The surface that this minibinder covers on a putative tail fiber protein from Bifidobacterium consists of the exposed edge of a β-strand, the side chains of neighboring strands, and the loops that flank them.

Target sequence: MGNGVLAENIGRQDILLLRGATNRIGARWQRQSKLNGPFESVDLSDWQCSYQMLSLDGQFWYERGCDAHGVDGLAAVYVPPDAFTGAAWQARRMGAWKIIASRAGVTEILGWGYWTLED

Starting binder sequence: RRRERRTLPERAEYGPDGDVVLVEVERVEYEGDDDVVVVSRRFSLRRDPDGPGYILYELFQEIERPVPR

Backbone model:
Amino acid sequence: MGNGVLAENIGRQDILLLRGATNRIGARWQRQSKLNGPFESVDLSDWQCSYQMLSLDGQFWYERGCDAHGVDGLAAVYVPPDAFTGAAWQARRMGAWKIIASRAGVTEILGWGYWTLED
Amino acid sequence: RRRERRTLPERAEYGPDGDVVLVEVERVEYEGDDDVVVVSRRFSLRRDPDGPGYILYELFQEIERPVPR
């Protein structure tokens, strides 16, 4: 076990998704403008923000644009209760997720992790 | 009134080169008459490679489900 275990976990949250529930997932991005100064929100108004769910080998299974992204540094999505009711979702029980922000050829991962889908 | 339940925070570790990785996990359940709202949050810090300080990541999930009958 190397010293990078927590580094691998930065910006990571593993999530449990419930079929039939309303799920909201979000990430807030903040930075210090000087060391030991206050954290300031990164303005996401001009960024395109999306929530993605992938298979463990990287196939896109779900993608939805974040319905909130703005001056407070928040990128968030509401995943509706019927998002996982289709036939393809009967076998999809685990995978990876991320929230990304993109603008002008720049892409940032604001959060990532693994998801598990339960009934 | 709404019942609140918190879970223990996850373990936090610090990097050997002075990077501070602070991980705090908070899980709160709000139980209402017809639904349960579960909120989970996780905070972590990374040295900002393009700035003088740190980047703070706050991740969260909210789940709203019906109370079983």

In the starting design, the binder's fourth strand pairs backbone to backbone with the target from Thr22 to Gln32. Its third and fourth strands also meet the target loop from Ile10 to Gln13 and pack around target Phe39. All structures and changes in binding described here come from computation, not measurement. Each round edits the incumbent, the best design so far, which at first is the starting design.

## Round 1: Positions 16, 21, 47 and 53

Relative to the incumbent, Pro16Tyr, Val21Ile, Arg47Trp and Gly53Met give a poorer predicted binder. In the incumbent, binder Pro16 rests against target Asn3, and Val21 against target Leu6 and Ile10. Arg47 has no lasting contact, while loop residue Gly53 grazes target Gln32 and Leu35. The variant cannot be placed reliably on the target. Every edit adds bulk, so crowding is possible, but no single culprit emerges. The edits are dropped.

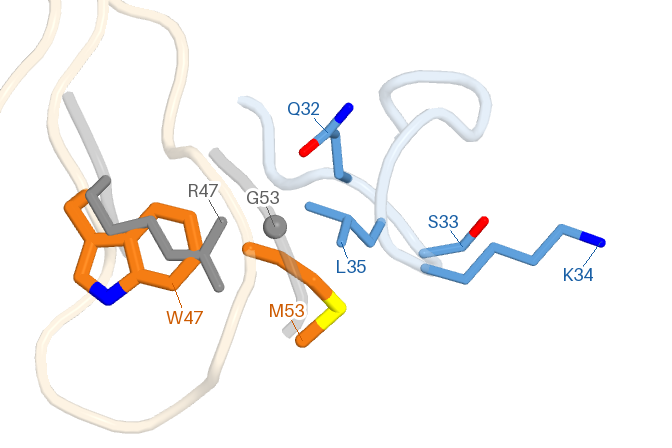
Gly53Met and Arg47Trp with target Gln32 to Leu35; in the close-ups, old side chains are gray, new ones orange and target residues blue. In every panel, a dashed line is a polar contact in that particular model; the description keeps to bonds found in a majority of the models.

## Round 2: Positions 53 and 60

The binder bearing Gly53Asp and Phe60Gly is predicted to stick to the target far worse than the incumbent. Binder Phe60, midway along the fourth strand, pairs with the backbone of target Gly26 and packs against Arg24, Ile25 and Leu74. Glycine removes the ring and favors a strand less, a plausible cause of the loss. However, the variant has no dependable bound model, and Gly53Asp may contribute. Neither edit is kept.

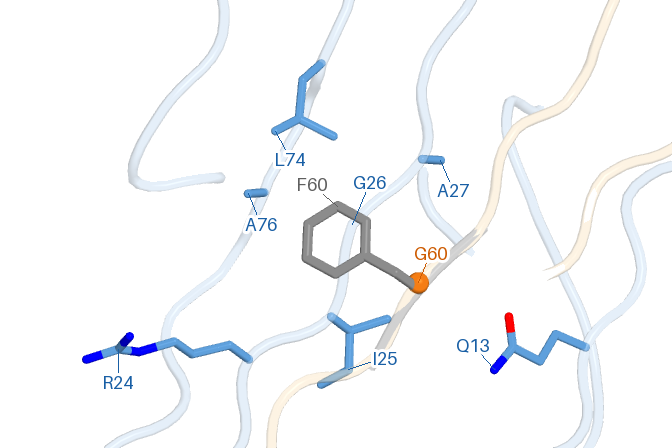
Phe60Gly with target Gln13, Arg24, Ile25, Gly26 and Leu74.

## Round 3: Positions 18 and 52

For the Gly18Asp and Pro52Asp variant, the modelled interface binds about the same. Binder position 18 makes no stable contact in either form. Pro52 leans on target Ser33 and Lys34, whereas Asp52 forms a backbone hydrogen bond with target Leu35. Elsewhere, binder Phe60 loses its bond to target Gln13. These exchanges may offset one another, and the incumbent stays.

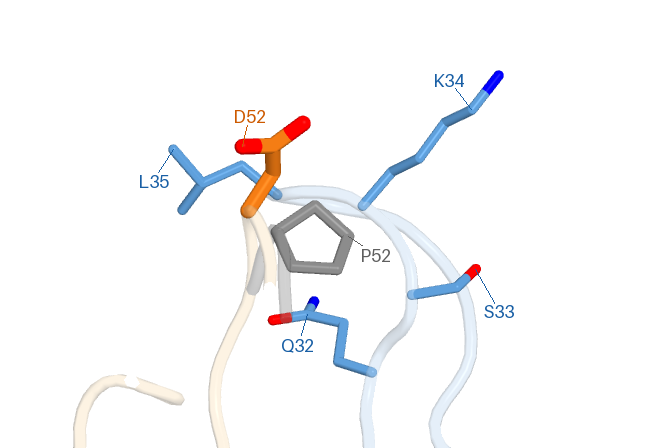
Pro52Asp with target Gln32, Ser33, Lys34 and Leu35.

## Round 4: Positions 13, 48, 54 and 60

Glu13Met, Asp48Trp, Tyr54Thr and Phe60Thr make for a much poorer predicted binder than the incumbent. All replace interface residues: Glu13 touches target Leu6, Asp48 forms a salt bridge with target Arg31, and Tyr54 lies against target Leu35 and Phe39. No reliable complex emerges, and the set is discarded. Position 60 again loses a large side chain, which suggests that size matters there, although the other edits could explain the result.

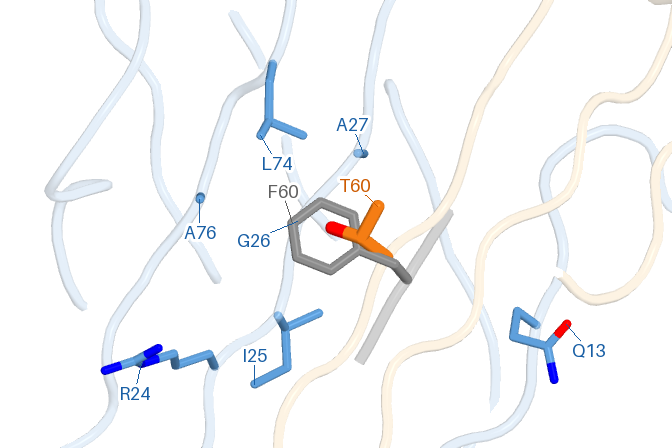
Phe60Thr with target Arg24, Ile25, Gly26 and Leu74.

## Round 5: Positions 48 and 62

With Asp48Gln and Glu62Gln, the binder is expected to stick about as well as the incumbent, which remains. Gln48 gives up the salt bridge but still packs against target Arg31, and it hydrogen-bonds to the backbone of target Gln32. Gln62 keeps the main-chain pairing with target Arg24. Neither negative charge appears essential.

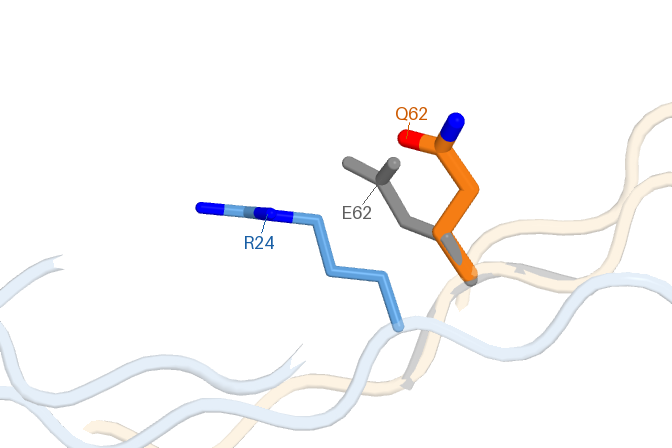
Glu62Gln with target Arg24.

## Round 6: Positions 13 and 63

For the Glu13Tyr and Ile63Thr variant, computed binding is essentially unchanged. Binder position 13 loses touch with target Leu6. On the fourth strand, Thr63 preserves isoleucine's packing against target Leu18 and adds a hydrogen bond to target Asn23. Such a bond may merely replace bonds to water. The edits are not carried forward.

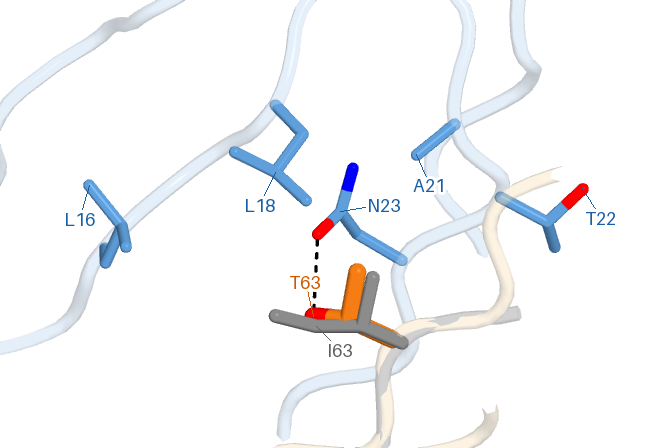
Ile63Thr with target Leu16, Leu18 and Asn23.

## Round 7: Positions 13 and 45

Relative to the incumbent, Glu13Val and Leu45Ile yield a roughly equivalent binder in the prediction. Contact with target Leu6 disappears again, and third-strand Ile45 only brushes target Ile10 and Phe39, where leucine packed against the Phe39 ring. Both original contacts therefore seem to contribute little. The incumbent stands.

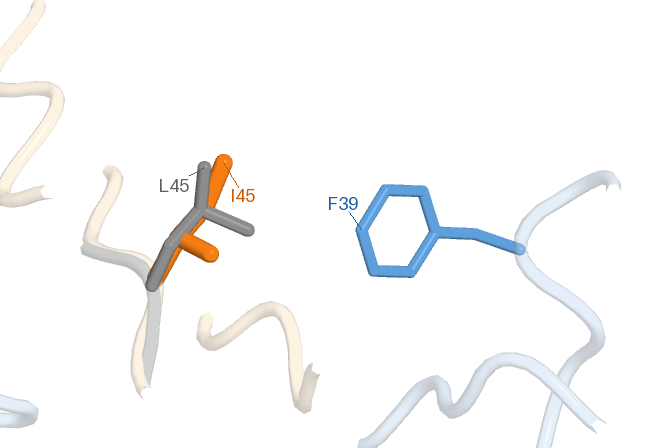
Leu45Ile with target Phe39.

## Round 8: Positions 56 and 62

The binder bearing Leu56Arg and Glu62Thr is predicted to hold the target about as well as the incumbent. Arginine's long hydrocarbon stem can stand in for leucine against target Gln30 and Phe39, and Arg56 adds a hydrogen bond to Gln30. Both edited positions retain their backbone pairing. Binder Arg65 gains contact with target Leu18, while Phe60 loses its bond to target Gln13. Neither edit is adopted.

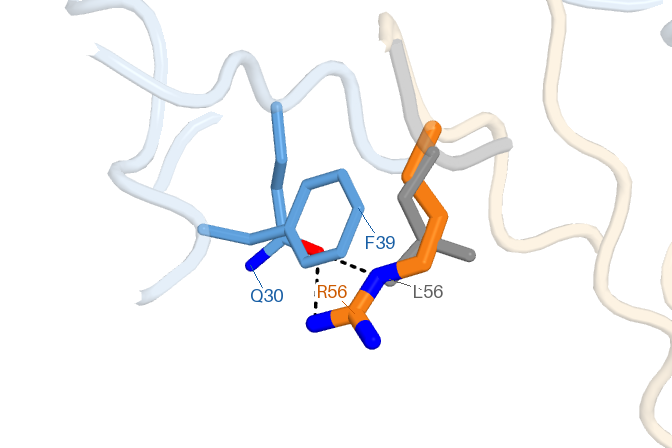
Leu56Arg with target Gln30 and Phe39.

## Round 9: Positions 41, 55, 56 and 64

For the Arg41Gln, Ile55Tyr, Leu56Pro and Glu64Asp variant, the interface is predicted to bind far worse. Binder Arg41 and Ile55 touch the target only lightly, but Leu56 and Glu64 pair with the backbone of target Gln30 and Thr22, respectively. Proline lacks the amide hydrogen used in strand pairing, making Leu56Pro the chief suspect. With several edits and no trustworthy bound structure, that remains an inference. The set is dropped.

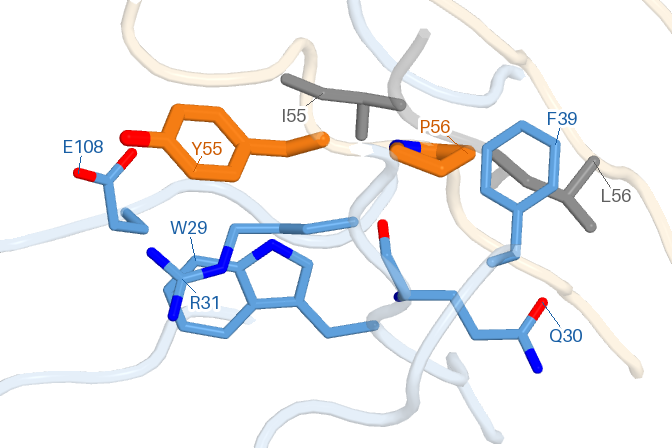
Ile55Tyr and Leu56Pro with target Trp29, Gln30, Arg31 and Phe39.

## Round 10: Positions 24 and 57

Relative to the incumbent, Glu24Ser and Tyr57Gln make a better predicted binder. Fourth-strand Tyr57 lies against target Ile10, Gly11 and Leu110. Gln57 instead packs against target Trp29 and hydrogen-bonds to the backbone of Leu110, so a slim, flexible amide may suit this site better than a ring. Binder Gln61 also gains a bond to target Asn23, as Ser44 loses one to target Gly11. Binder position 24 has no persistent contact, which points to Gln57 without isolating its effect. Both edits enter the new incumbent.

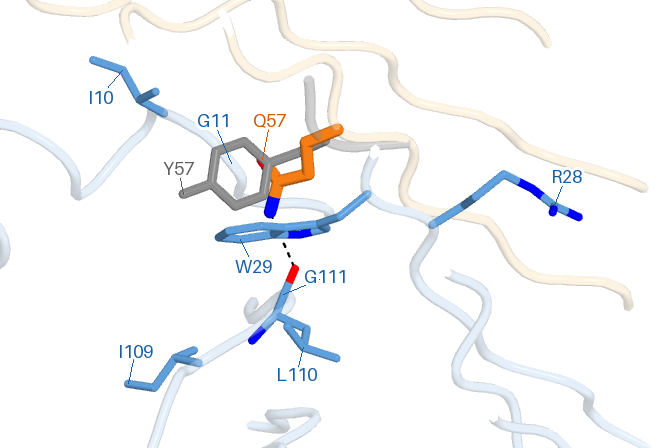
Tyr57Gln with target Ile10, Gly11, Trp29 and Leu110.

## Round 11: Positions 40, 42, 60 and 61

The binder bearing Ser40Val, Arg42Thr, Phe60Met and Gln61Tyr is computed to stick better than the incumbent. The new contacts converge on target Gln13, which hydrogen-bonds to binder Thr42 and to the backbones of Val40, Leu59 and Met60. Valine and threonine favor strands and may steady the third strand.

Met60 retains packing against target Ile25 and Gly26 but gives up Arg24 and Leu74. Tyr61 trades glutamine's hydrogen bonds for broader packing across target Gln13, Ile15 and Leu16. Binder Gln57 also bonds to the backbone of target Gly11, and Val20 reaches target Asn9. The credit cannot be divided, and all four edits are carried forward.

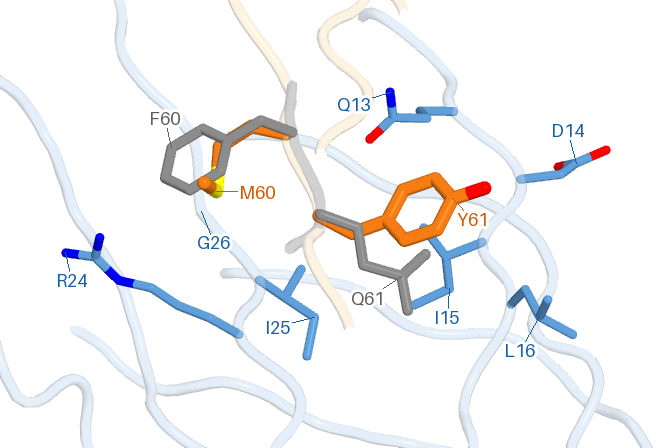
Phe60Met and Gln61Tyr with target Gln13, Ile15, Leu16, Ile25 and Gly26.

## Round 12: Positions 32, 43, 46 and 61

For the Gly32Asp, Phe43Arg, Arg46His and Tyr61Asp variant, the modelled interface binds better. On the third strand, Arg46's bond to the backbone of target Asn9 gives way to His46 packing against target Ile10 and Trp29, plausible partners for a compact ring. Asp61 stays against target Ile15 and restores the bond to the Leu16 backbone that glutamine made. Binder positions 32 and 43 have no lasting contacts.

The bonds around target Gln13 rearrange, and binder Glu58 loses its salt bridge to target Arg28, while Leu56 and Met60 gain packing against target Gln30 and Arg24, respectively. The gain belongs to the whole set, which becomes the incumbent.

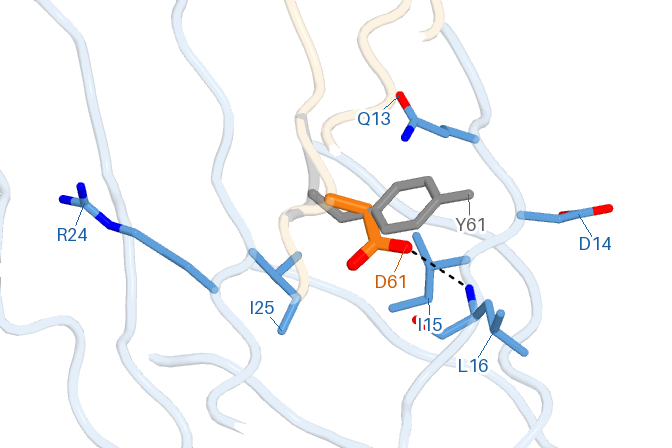
Tyr61Asp with target Gln13, Ile15 and Leu16.

## Round 13: Positions 44 and 60

Ser44Tyr and Met60His leave the binder about equivalent to the incumbent in predicted binding. Where Ser44 skims target Gly11, Tyr44 packs against Gly11 and Arg12 and bonds to the latter's backbone. His60 keeps the strand pairing and shifts its packing from target Arg24 to Ile25 and Gly26. Binder Glu62 and Glu64 form salt bridges with target Arg24, but Val20 and Leu56 lose some packing. The new contacts bring no clear net benefit, and the incumbent stays.

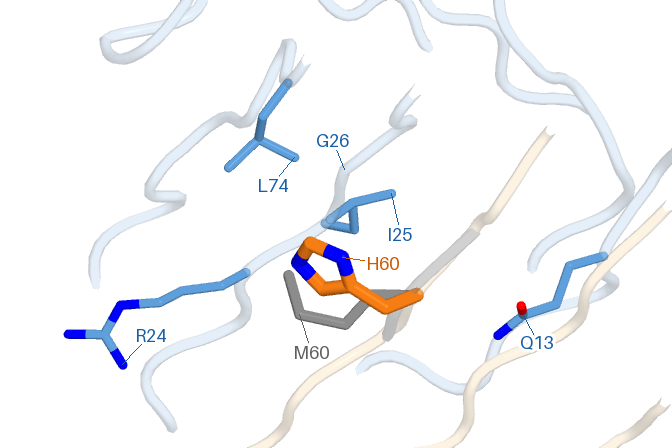
Met60His with target Arg24, Ile25 and Gly26.

## Round 14: Positions 56, 59, 62 and 65

The binder bearing Leu56Lys, Leu59Tyr, Glu62Asn and Arg65Tyr is expected to stick far worse than the incumbent. Binder Leu59 nestles among target Arg12, Gln13, Ala27, Trp97 and Gly111, where tyrosine may be too large. Positions 56 and 62 accepted similar polar replacements earlier, which strengthens that suspicion, although replacing Arg65 beside target Leu18 could also matter. The variant's placement is too uncertain to decide, and the edits are discarded.

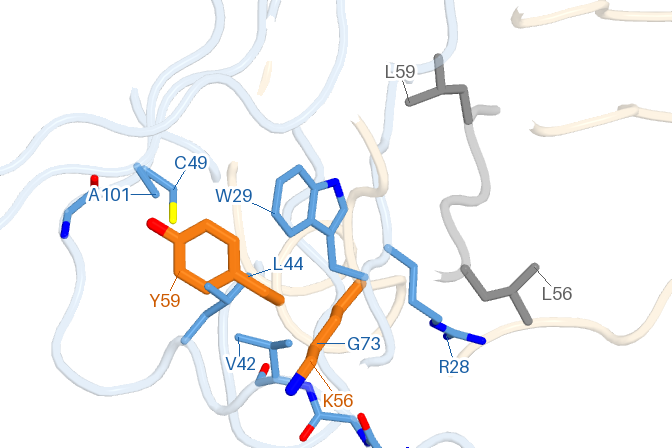
Leu59Tyr and Leu56Lys, with the variant laid onto the earlier design's pose and target residues including Arg28, Trp29 and Val42.

## Round 15: Positions 42, 46, 52 and 58

For the Thr42Ile, His46Tyr, Pro52Glu and Glu58Asp variant, the interface is predicted to bind worse. Lacking a hydroxyl, Ile42 loses the side-chain bond to target Gln13. Tyr46 hydrogen-bonds to target Trp29 instead of packing against it, and Glu52 abandons proline's contacts with target Ser33 and Lys34. Asp58 keeps the backbone pairing with target Arg28. Any of these losses could contribute, and the incumbent is retained.

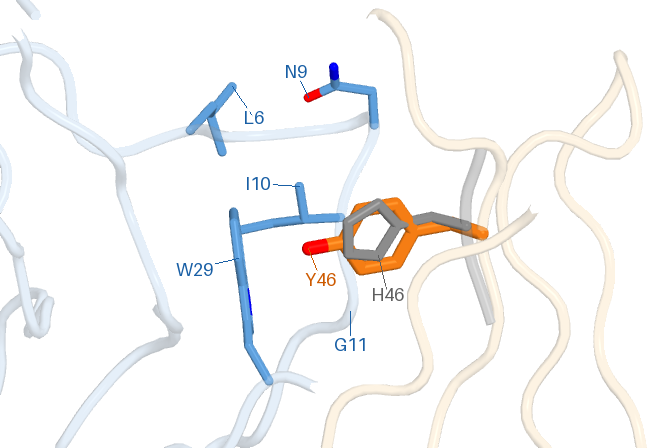
His46Tyr with target Asn9, Ile10 and Trp29.

## Round 16: Positions 16, 52, 57 and 62

Relative to the incumbent, Pro16Ala, Pro52Asp, Gln57Tyr and Glu62Thr give a poorer predicted binder. Tyr57 packs broadly but forfeits glutamine's bonds to the backbones of target Gly11 and Leu110. Binder His46 loses contact with target Trp29, as does Val20 with target Asn9 and Ile10. Position 16 has no stable contact, Asp52 only grazes target Leu35, and Thr62 stays paired. Because Pro52Asp and Glu62Thr each appeared in neutral rounds, Gln57Tyr is the likeliest cause, in agreement with round 10. The edits are dropped.

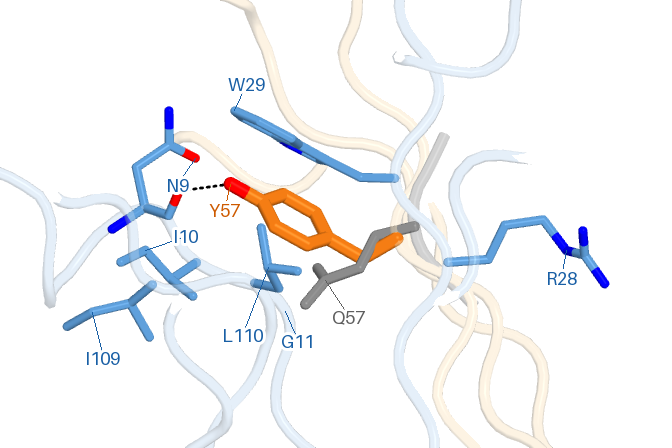
Gln57Tyr with target Ile10, Gly11, Trp29 and Leu110.

## What the target asks of a binder

The best design overall is the incumbent from round 12, which accumulates the edits of rounds 10 to 12 and is predicted to bind far better than the start.

Final binder sequence: RRRERRTLPERAEYGPDGDVVLVSVERVEYEDDDDVVVVVRTRSLHRDPDGPGYILQELMDEIERPVPR

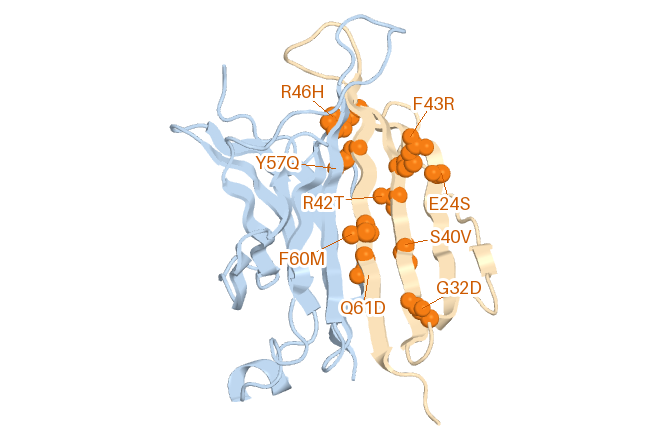
The final complex, with the target pale blue, the binder pale orange and side chains that differ from the start as orange spheres.

The predictions favor an unbroken fourth strand, with alternate binder residues from 54 to 64 pairing along the target from Gln32 to Thr22. On that strand they favor glutamine at 57 to reach the target backbone, leucine at 59, and a sizeable side chain at 60, such as methionine, phenylalanine or histidine. Aspartate at 61, bonding to target Leu16, also belongs to the best combination. On the third strand, that combination has Val40 and Thr42 engaging target Gln13, and His46 against target Ile10 and Trp29.

Binder positions 13, 48, 62 and 63 look more forgiving, and extra salt bridges bring no evident reward. Since the edits always come in groups, the cautions are inferences too: the predictions argue against proline in the pairing strand, glycine or threonine at 60, and tyrosine at 57 or 59.